# Reading a nanobody interface on a zinc-ribbon protein

Our starting design is a nanobody (VHH) that sits against a strand, a cysteine-bearing loop and a helix of its target, a zinc-ribbon 15 domain-containing protein from Microbacteriaceae.

Target: MFLIFGTRGSDTLLTVVRFVCGVCGVLAAQRVVRRTTKLSLFFVPLVPLSRSHRNECTNCGAVTRITAEQADRAMTWSDGRPGA

Starting design: EVQLVESGGGVVQPGGSLRLSCAASGFTSDNYADAWYRQAAGIERELIASITTRGVTNYVDSVKGRFTISRDNSENTMYLQMNSLRAEDTGLYYCARYDYNGFLGPYWGQGTLVTVSS

The two are predicted to dock like this:
Amino acid sequence: MFLIFGTRGSDTLLTVVRFVCGVCGVLAAQRVVRRTTKLSLFFVPLVPLSRSHRNECTNCGAVTRITAEQADRAMTWSDGRPGA
Amino acid sequence: EVQLVESGGGVVQPGGSLRLSCAASGFTSDNYADAWYRQAAGIERELIASITTRGVTNYVDSVKGRFTISRDNSENTMYLQMNSLRAEDTGLYYCARYDYNGFLGPYWGQGTLVTVSS
């Protein structure tokens, strides 16, 4: 008899922001994504182990790790609302 | 605290040249990209040129061969050299900085007006 353990990651798209990519220099959609990794038993997610955040450039494919604070700013500040 | 200030705009005849400057102050990040945008009356702001900290430049087709973006790191100043100006280049020109250490979205300057007319 044996048990099946693993980790399961899921990605949540938090927002899409158009800005000039720091790698390729192109104004392109940047995907701000949160990854949640959970411990699982028999493919049932049990407990969250970690969260991480990344920015993915849709033009060049560059992936940049970002902090939770940076992701929050992308959701609220990076919209670039003039005069707000 | 952080500030971008554009200068160098003015009135010029078609075929003429201008050099725009964007002086940055208050920024502590070394991980950013700079860009020039322009906005004609009644139209959305459009990106026309960009430069990364590694010197990678990009231009929209309408300005390629006529405009050159550059940066002087000793003065923390970005430039846009505009040659062979056309009436369609008339508009407000904004500089922007995309700061990756503190913010994902751009900081904006106040804009400098460029008018190309005979």
């Amino acid at each position: 008899m044996f048990l099946i353990f693993g980790t399961r990651g899921s990605d949540t798209l938090l927002t899409v922001v158009r800005f000039v990519c720091g790698v390729c220099g192109v104004l392109a959609a940047q995907r701000v994504v949160r990854r949640t990794t959970k411990l699982s038993l028999f493919f049932v997610p049990l407990v969250p182990l970690s969260r991480s955040h990344r920015n993915e450039c849709t033009n060049c494919g560059a992936v940049t790790r970002i902090t939770a604070e940076q992701a929050d700013r992308a959701m609220t500040w990076s919209d670039g609302r003039p005069g707000a | 605290e952080v500030q971008l200030v554009e200068s160098g705009g003015g009135v010029v005849q078609p075929g003429g040249s201008l050099r725009l400057s964007c002086a940055a102050s208050g920024f502590t990040s070394d991980n950013y990209a700079d860009a020039w945008y322009r906005q004609a009356a009644g139209i959305e702001r459009e990106l026309i040129a960009s430069i990364t900290t590694r010197g990678v430049t990009n231009y929209v087709d309408s300005v390629k061969g006529r405009f050159t973006i550059s940066r002087d790191n000793s003065e923390n100043t970005m430039y846009l050299q505009m040659n062979s100006l056309r009436a369609e280049d008339t508009g407000l020109y904004y500089c922007a900085r995309y700061d990756y250490n503190g913010f994902l979205g751009p900081y904006w300057g106040q804009g400098t007006l460029v008018t190309v007319s005979s």

Numbering runs sequentially along each chain, without an antibody scheme. The binder's framework residue Leu47 rests on target Val20 and Leu27, while Ser50 and Asn58 of CDR2 hydrogen-bond to the target backbone at Gly25 and Cys24, respectively. In CDR3, Tyr98 and Tyr100 cover the target from Phe19 to Gly22, and Asn101 and Phe103 reach its helix at Gln70 and Trp77.

All structures and binding outcomes here are computed predictions of the interface, unsupported by experiment. Each variant is made from and compared with the current lead, initially the starting design.

## 1. p.Pro106Asn

Binder Pro106, late in CDR3, has no steady contact with the target. What happens if its rigid ring gives way to a polar asparagine?

Predicted binding is about the same, and the edit is set aside. Asn106 only grazes target Trp77, while binder Ala33 gains contact with target Val20. The new side chain probably lies too near the edge of the interface to contribute much.

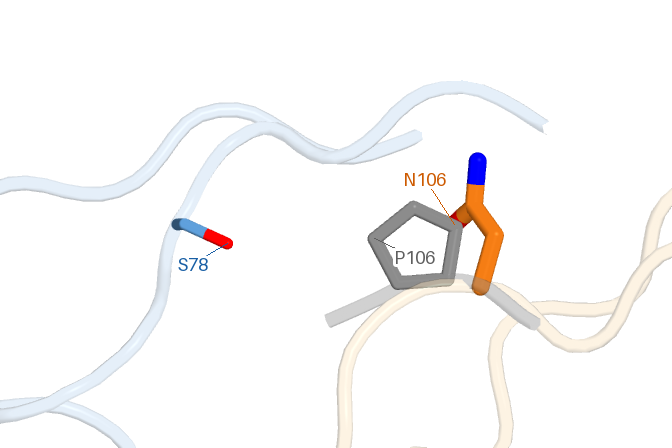
The p.Pro106Asn edit near target Ser78, with the old side chain in gray, the new one in orange and the target in blue. These views use one predicted model apiece and draw its polar contacts as dashes; the discussion ignores those that don't recur across predictions.

## 2. p.Leu104Gln

Binder Leu104 also lacks a steady partner on the target. Does a polar glutamine at this CDR3 position make a difference?

The predicted effect is neutral, so leucine stays. Gln104 lies against target Arg73, and binder Ala33 meets target Val20. Hydrogen bonds also form from binder Tyr100 to target Gln30 and from the binder's Gly105 backbone to target Trp77. Added contacts, then, need not improve a prediction.

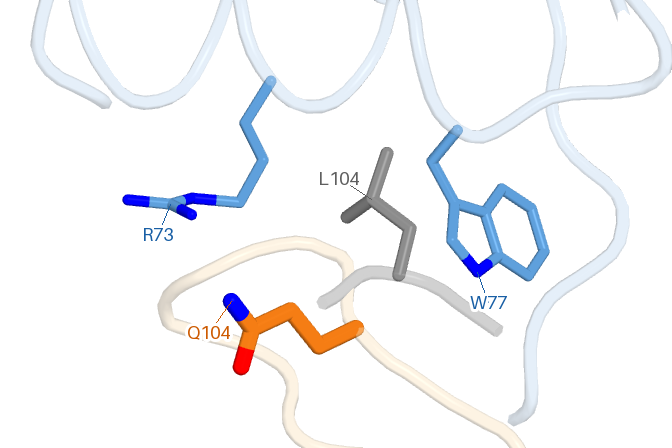
The p.Leu104Gln edit beside target Arg73 and Trp77, with the old binder laid onto the new pose.

## 3. p.Tyr100Phe

Binder Tyr100 covers target Phe19, Cys21 and Gly22 and hydrogen-bonds to the backbone of Val20 and Gly22. What follows when phenylalanine removes its hydroxyl?

The variant is predicted to bind about as well, and the current lead stands. Phe100 loses those bonds but lies along target Phe19 through Gly22, and its backbone bonds to target Gln70. The hydroxyl appears dispensable.

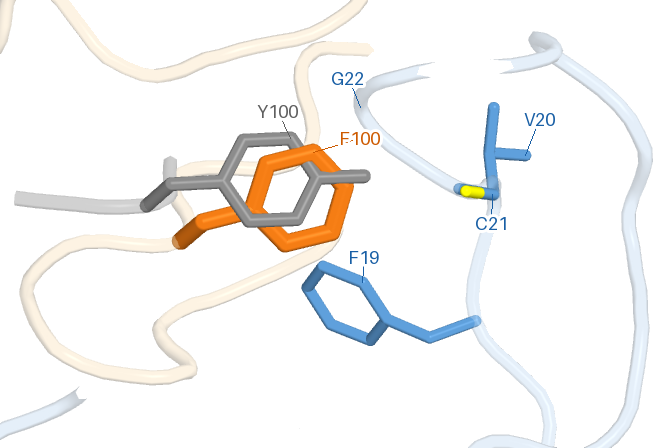
The p.Tyr100Phe edit with target Phe19, Val20, Cys21 and Gly22.

## 4. p.Asn101Thr

Binder Asn101 hydrogen-bonds through its backbone to target Gln70. How does a branched threonine fare here?

The prediction hardly moves, and asparagine remains. Thr101 makes the same bond, and binder Phe103 picks up target Asn55. Since the bond uses the main chain, it plausibly tolerates a different side chain.

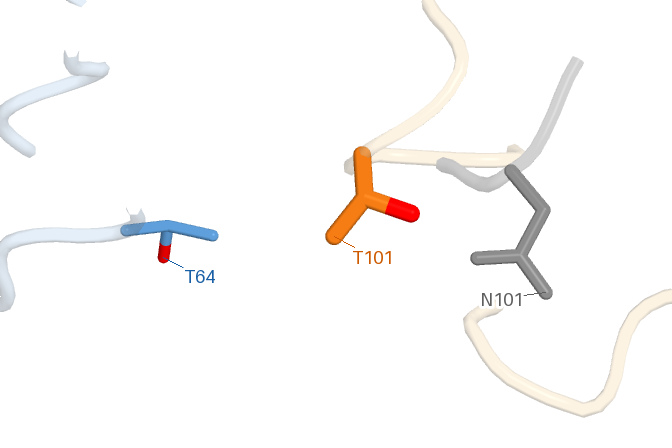
The p.Asn101Thr edit near target Thr64, with the old binder laid onto the new pose.

## 5. p.Tyr98Ile

Binder Tyr98 lies against Phe19 and Val20 on the target's strand. What does isoleucine, hydrophobic but without a ring, do in its place?

This variant is predicted to bind worse and is dropped. It cannot be placed on the target with confidence, so there are no new contacts to read. Perhaps a short, branched side chain cannot cover the surface that the broad ring does.

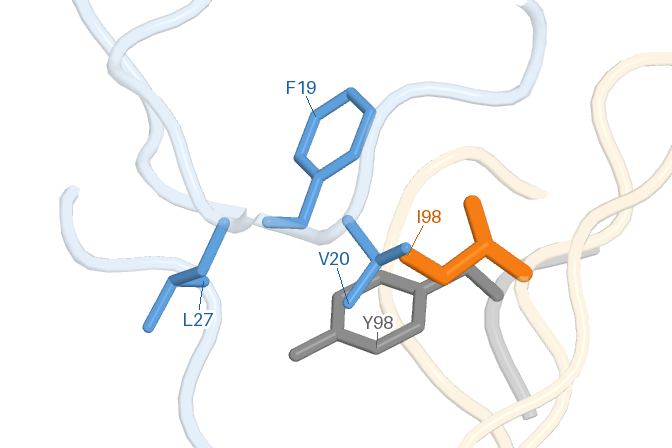
The p.Tyr98Ile edit with target Phe19, Val20 and Leu27.

## 6. p.Tyr100Ile

Return to binder Tyr100, whose ring spans target Phe19, Cys21 and Gly22. What would you expect from isoleucine here?

Predicted binding is essentially unchanged, and tyrosine is retained. Ile100 still touches target Phe19 and Gly22. Binder Leu47 loses target Leu27, while binder Ala33, Phe103 and Gly105 gain contacts with target Val20, Asn55 and Trp77, respectively. Nonpolar contact may suffice at this position, or the gains may offset the losses.

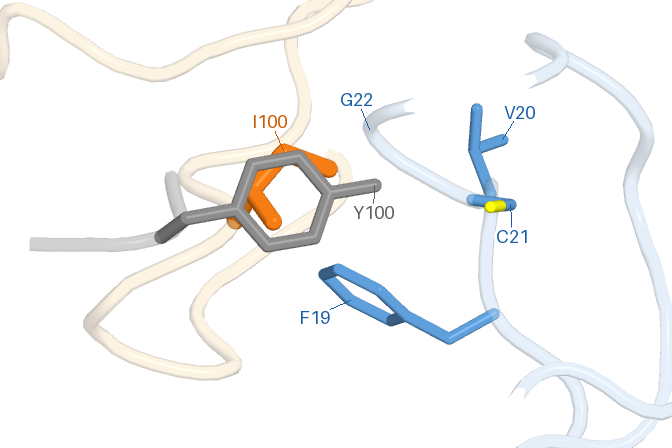
The p.Tyr100Ile edit alongside target Phe19 through Gly22.

## 7. p.Ala33Tyr

In CDR1, binder Ala33 just brushes target Val20, Cys21 and Gly22. What comes of putting a much larger tyrosine there?

The predicted effect is negative, so alanine stays. No reliable bound arrangement emerges. A light contact need not mean spare room, and the ring may crowd the target's strand and loop.

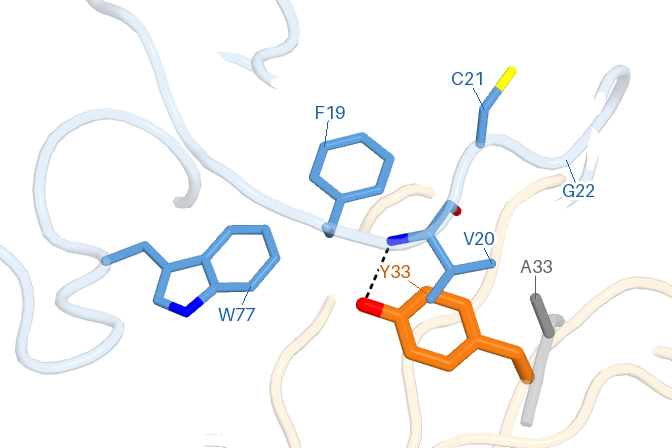
The p.Ala33Tyr edit with target Phe19 through Gly22 and Trp77.

## 8. p.Asn101Asp

Binder Asn101 holds target Gln70 by a backbone hydrogen bond. Does aspartate, similar in shape but negatively charged, alter the picture?

It makes no appreciable difference to predicted binding and is not kept. Asp101 preserves the bond, as threonine does, which again suggests that the main chain does the work.

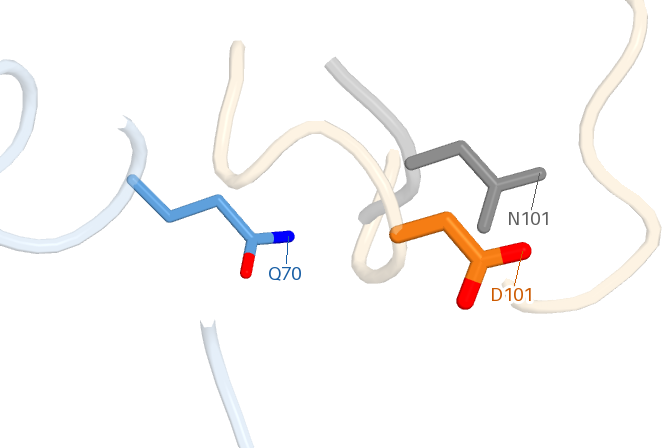
The p.Asn101Asp edit beside target Gln70.

## 9. p.Ser50Tyr

Binder Ser50, in CDR2, hydrogen-bonds to the backbone of target Gly25. How does tyrosine, which carries its hydroxyl on a ring, compare?

It is predicted to bind worse, leaving the current lead in place. The modelled complex is too uncertain to give contacts. Tyrosine's hydroxyl probably reaches too far to replace serine's, and the ring may not fit.

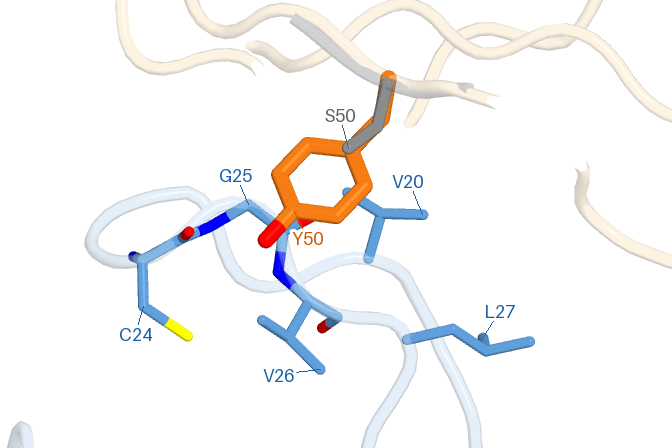
The p.Ser50Tyr variant laid onto the earlier pose, with target Val20 and Cys24 through Leu27.

## 10. p.Leu104Asp

Binder Leu104 still makes no steady contact, though the target's helix is nearby. What might a negatively charged aspartate do?

The predicted effect is again neutral, and the edit is left behind. Asp104 merely skims target Phe19 and Arg73. Binder Tyr100 adds hydrogen bonds to target Gln30 and Asn55, and binder Phe103 also meets Asn55. Placing an acid near an arginine does not, it seems, ensure a useful salt bridge.

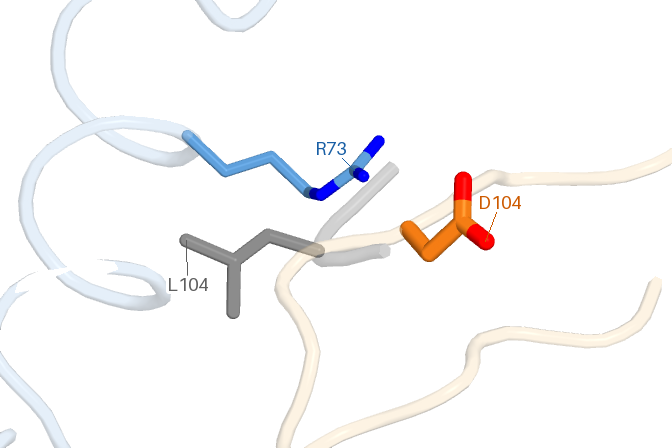
The p.Leu104Asp edit near target Arg73, with the old binder laid onto the new pose.

## 11. p.Ser50Leu

Consider binder Ser50 and its bond to the target's Gly25 backbone again. What if the replacement is a nonpolar leucine?

Predicted binding worsens, and leucine is discarded. The binder finds no dependable placement. Leucine adds bulk and removes the hydroxyl, and either change could account for the result.

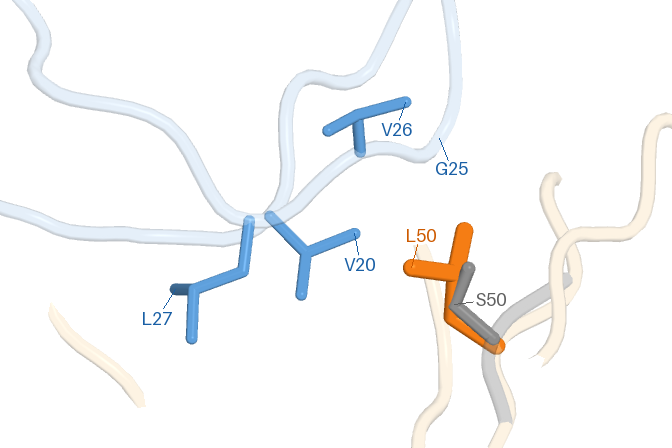
The p.Ser50Leu variant laid onto the earlier pose, with target Val20, Gly25, Val26 and Leu27.

## 12. p.Tyr98Leu

Binder Tyr98 covers target Phe19 and Val20. Leucine branches farther from the backbone than isoleucine, so how does it fare here?

The predicted effect is negative, and tyrosine stays. Once more, the bound geometry is uncertain. With both aliphatic replacements falling short, the position seems to need tyrosine's reach or flat ring as well as a nonpolar surface.

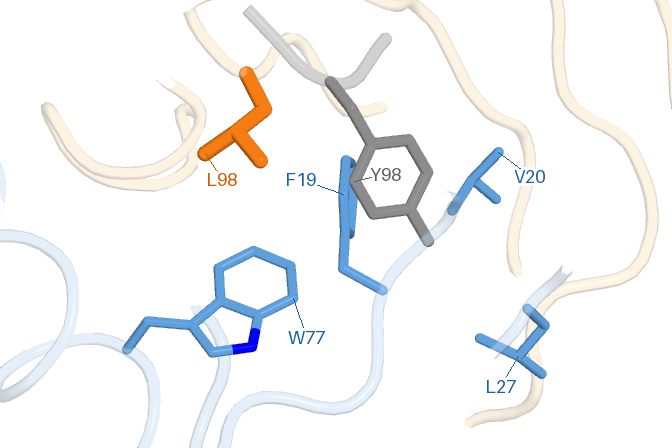
The p.Tyr98Leu edit with target Phe19, Val20, Leu27 and Trp77.

## 13. p.Tyr100Trp

Binder Tyr100 sits on target Phe19, Cys21 and Gly22. What happens with tryptophan's larger double ring?

The variant is predicted to bind much like the current lead and is not adopted. Trp100 keeps those partners and adds target Val23 and Thr64, but loses tyrosine's hydrogen bonds. Binder Arg45 also reaches target Pro82. Position 100 appears to accept varied hydrophobic shapes without rewarding extra size.

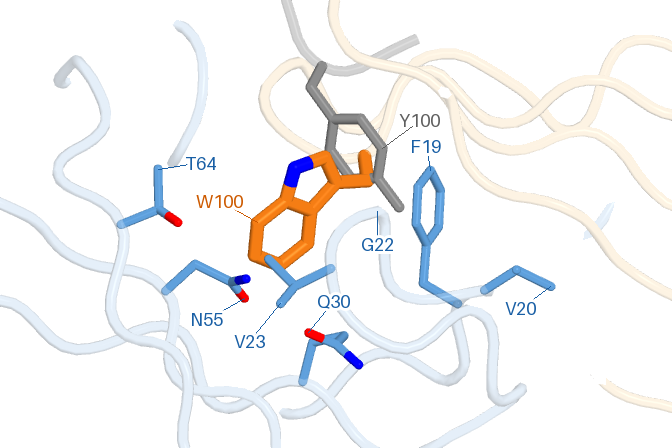
The p.Tyr100Trp edit among target residues including Phe19, Gly22, Val23 and Thr64.

## 14. p.Gly102Glu

Binder Gly102, in CDR3, makes only glancing contact with target Gln70. What follows if this flexible residue becomes a glutamate?

The variant is predicted to bind better and becomes the current lead. Glu102 hydrogen-bonds through its backbone to target Arg73, and binder Phe103 gains target Asn55. Replacing glycine may steady the loop. The negative charge could also suit the nearby arginine, although the contacts show no salt bridge.

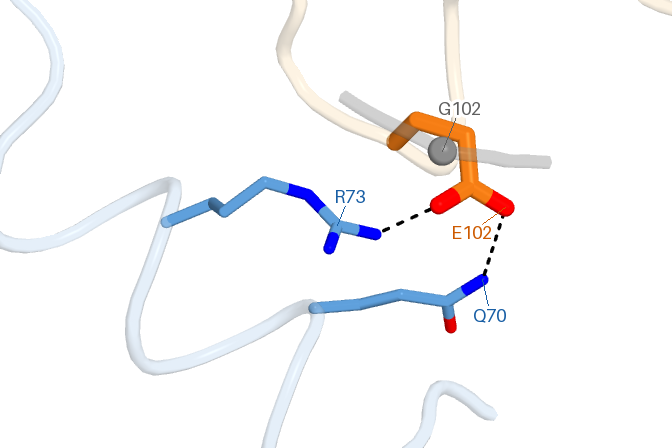
The p.Gly102Glu edit with target Gln70 and Arg73.

## 15. p.Phe103His

In the current lead, binder Phe103 nestles among target Val17, Phe19, Asn55, Ile66, Gln70 and Ala74. How does histidine, a smaller and more polar ring, compare?

The prediction is for worse binding, so phenylalanine remains. His103 keeps only faint contact with target Gln70 and Arg73. This largely hydrophobic pocket probably offers a polar ring too little in return for giving up water.

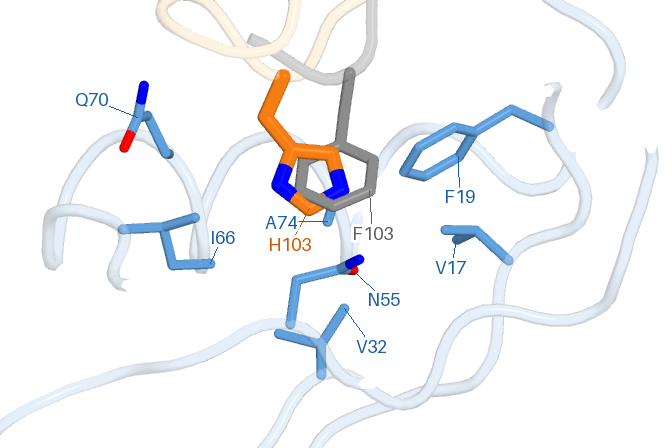
The p.Phe103His edit with target Val17, Phe19, Val32, Asn55, Ile66, Gln70 and Ala74.

## 16. p.Ser50Thr

Binder Ser50 still bonds to the backbone of target Gly25. What does threonine, with one more methyl group, do here?

The predicted effect is positive, and the edit joins p.Gly102Glu in the current lead. Thr50 keeps the bond and also rests on target Val20, while binder Asn101 gains target Thr64 and Ile66. Unlike tyrosine or leucine, threonine seems to add nonpolar contact while keeping a hydroxyl at the original distance.

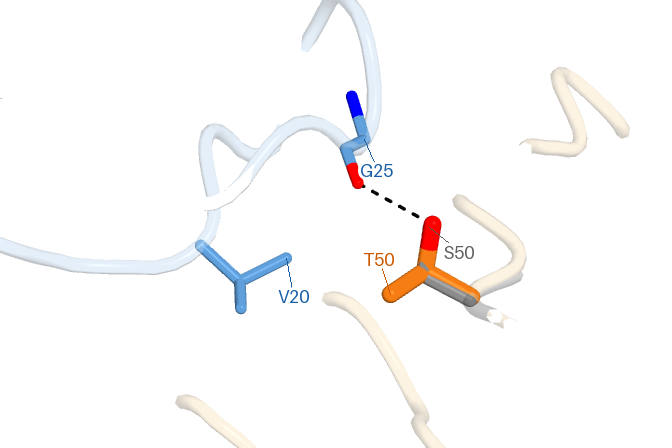
The p.Ser50Thr edit with target Val20 and Gly25.

## 17. p.Leu104Pro

Binder Leu104 now leans on target Arg73. What happens when proline, which restricts the backbone, takes its place?

This variant is predicted to bind better and takes over as the current lead. Pro104 fits against target Val17, Arg73, Ala74 and Trp77. Binder Tyr100 trades target Cys21 for Thr64 and gains hydrogen bonds to Gly22 and Gln70, while binder Ala33 and Val56 lose target Val20 and Cys24, respectively.

The compact ring may both shape CDR3 and fill space beside the helix. Glutamine and aspartate have no such ring, though their neutral results come from an earlier lead.

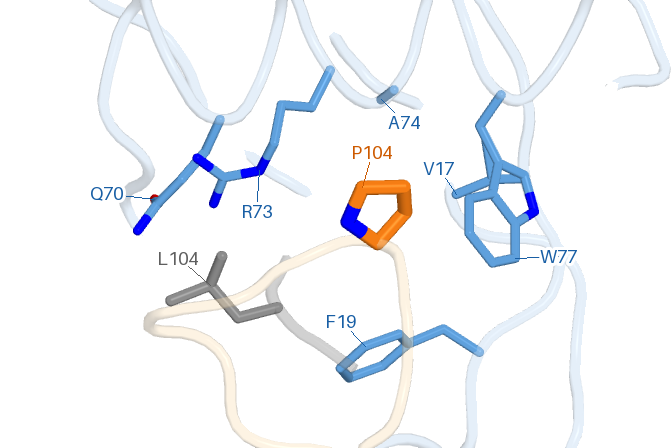
The p.Leu104Pro edit with target residues including Val17, Arg73, Ala74 and Trp77, with the old binder laid onto the new pose.

## What this target wants from a binder

The best design carries p.Ser50Thr, p.Gly102Glu and p.Leu104Pro. It is predicted to bind far better than the start, with moderate confidence in the modelled interface.

Final design: EVQLVESGGGVVQPGGSLRLSCAASGFTSDNYADAWYRQAAGIERELIATITTRGVTNYVDSVKGRFTISRDNSENTMYLQMNSLRAEDTGLYYCARYDYNEFPGPYWGQGTLVTVSS

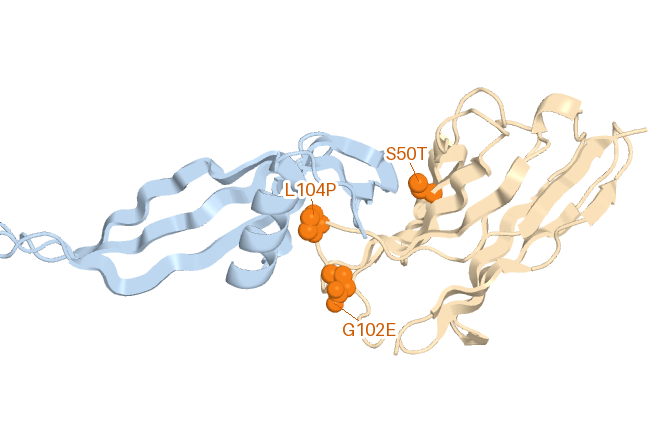
The whole final complex, with the target in pale blue, the binder in pale orange and the side chains that differ from the start as orange spheres.

The predictions favor a CDR3 that covers the hydrophobic surface between the target's strands and helix. That means phenylalanine at binder position 103 in the pocket, proline at 104 against the helix, and tyrosine at 98 over target Phe19 and Val20. They also prefer glutamate to glycine at binder position 102, possibly for loop shape, since it is not among the final design's main contacts.

At target Gly25, they favor a small side chain with a hydroxyl at binder position 50, with threonine ahead of serine. Binder positions 100 and 101 contribute contacts but are more forgiving: the first accepts several hydrophobic side chains, and the second, bonding through its backbone, accepts several small polar ones.

On the binder, the predictions advise against bulk at positions 33 and 50, aliphatic replacements for the ring at 98, and a polar ring such as histidine at 103.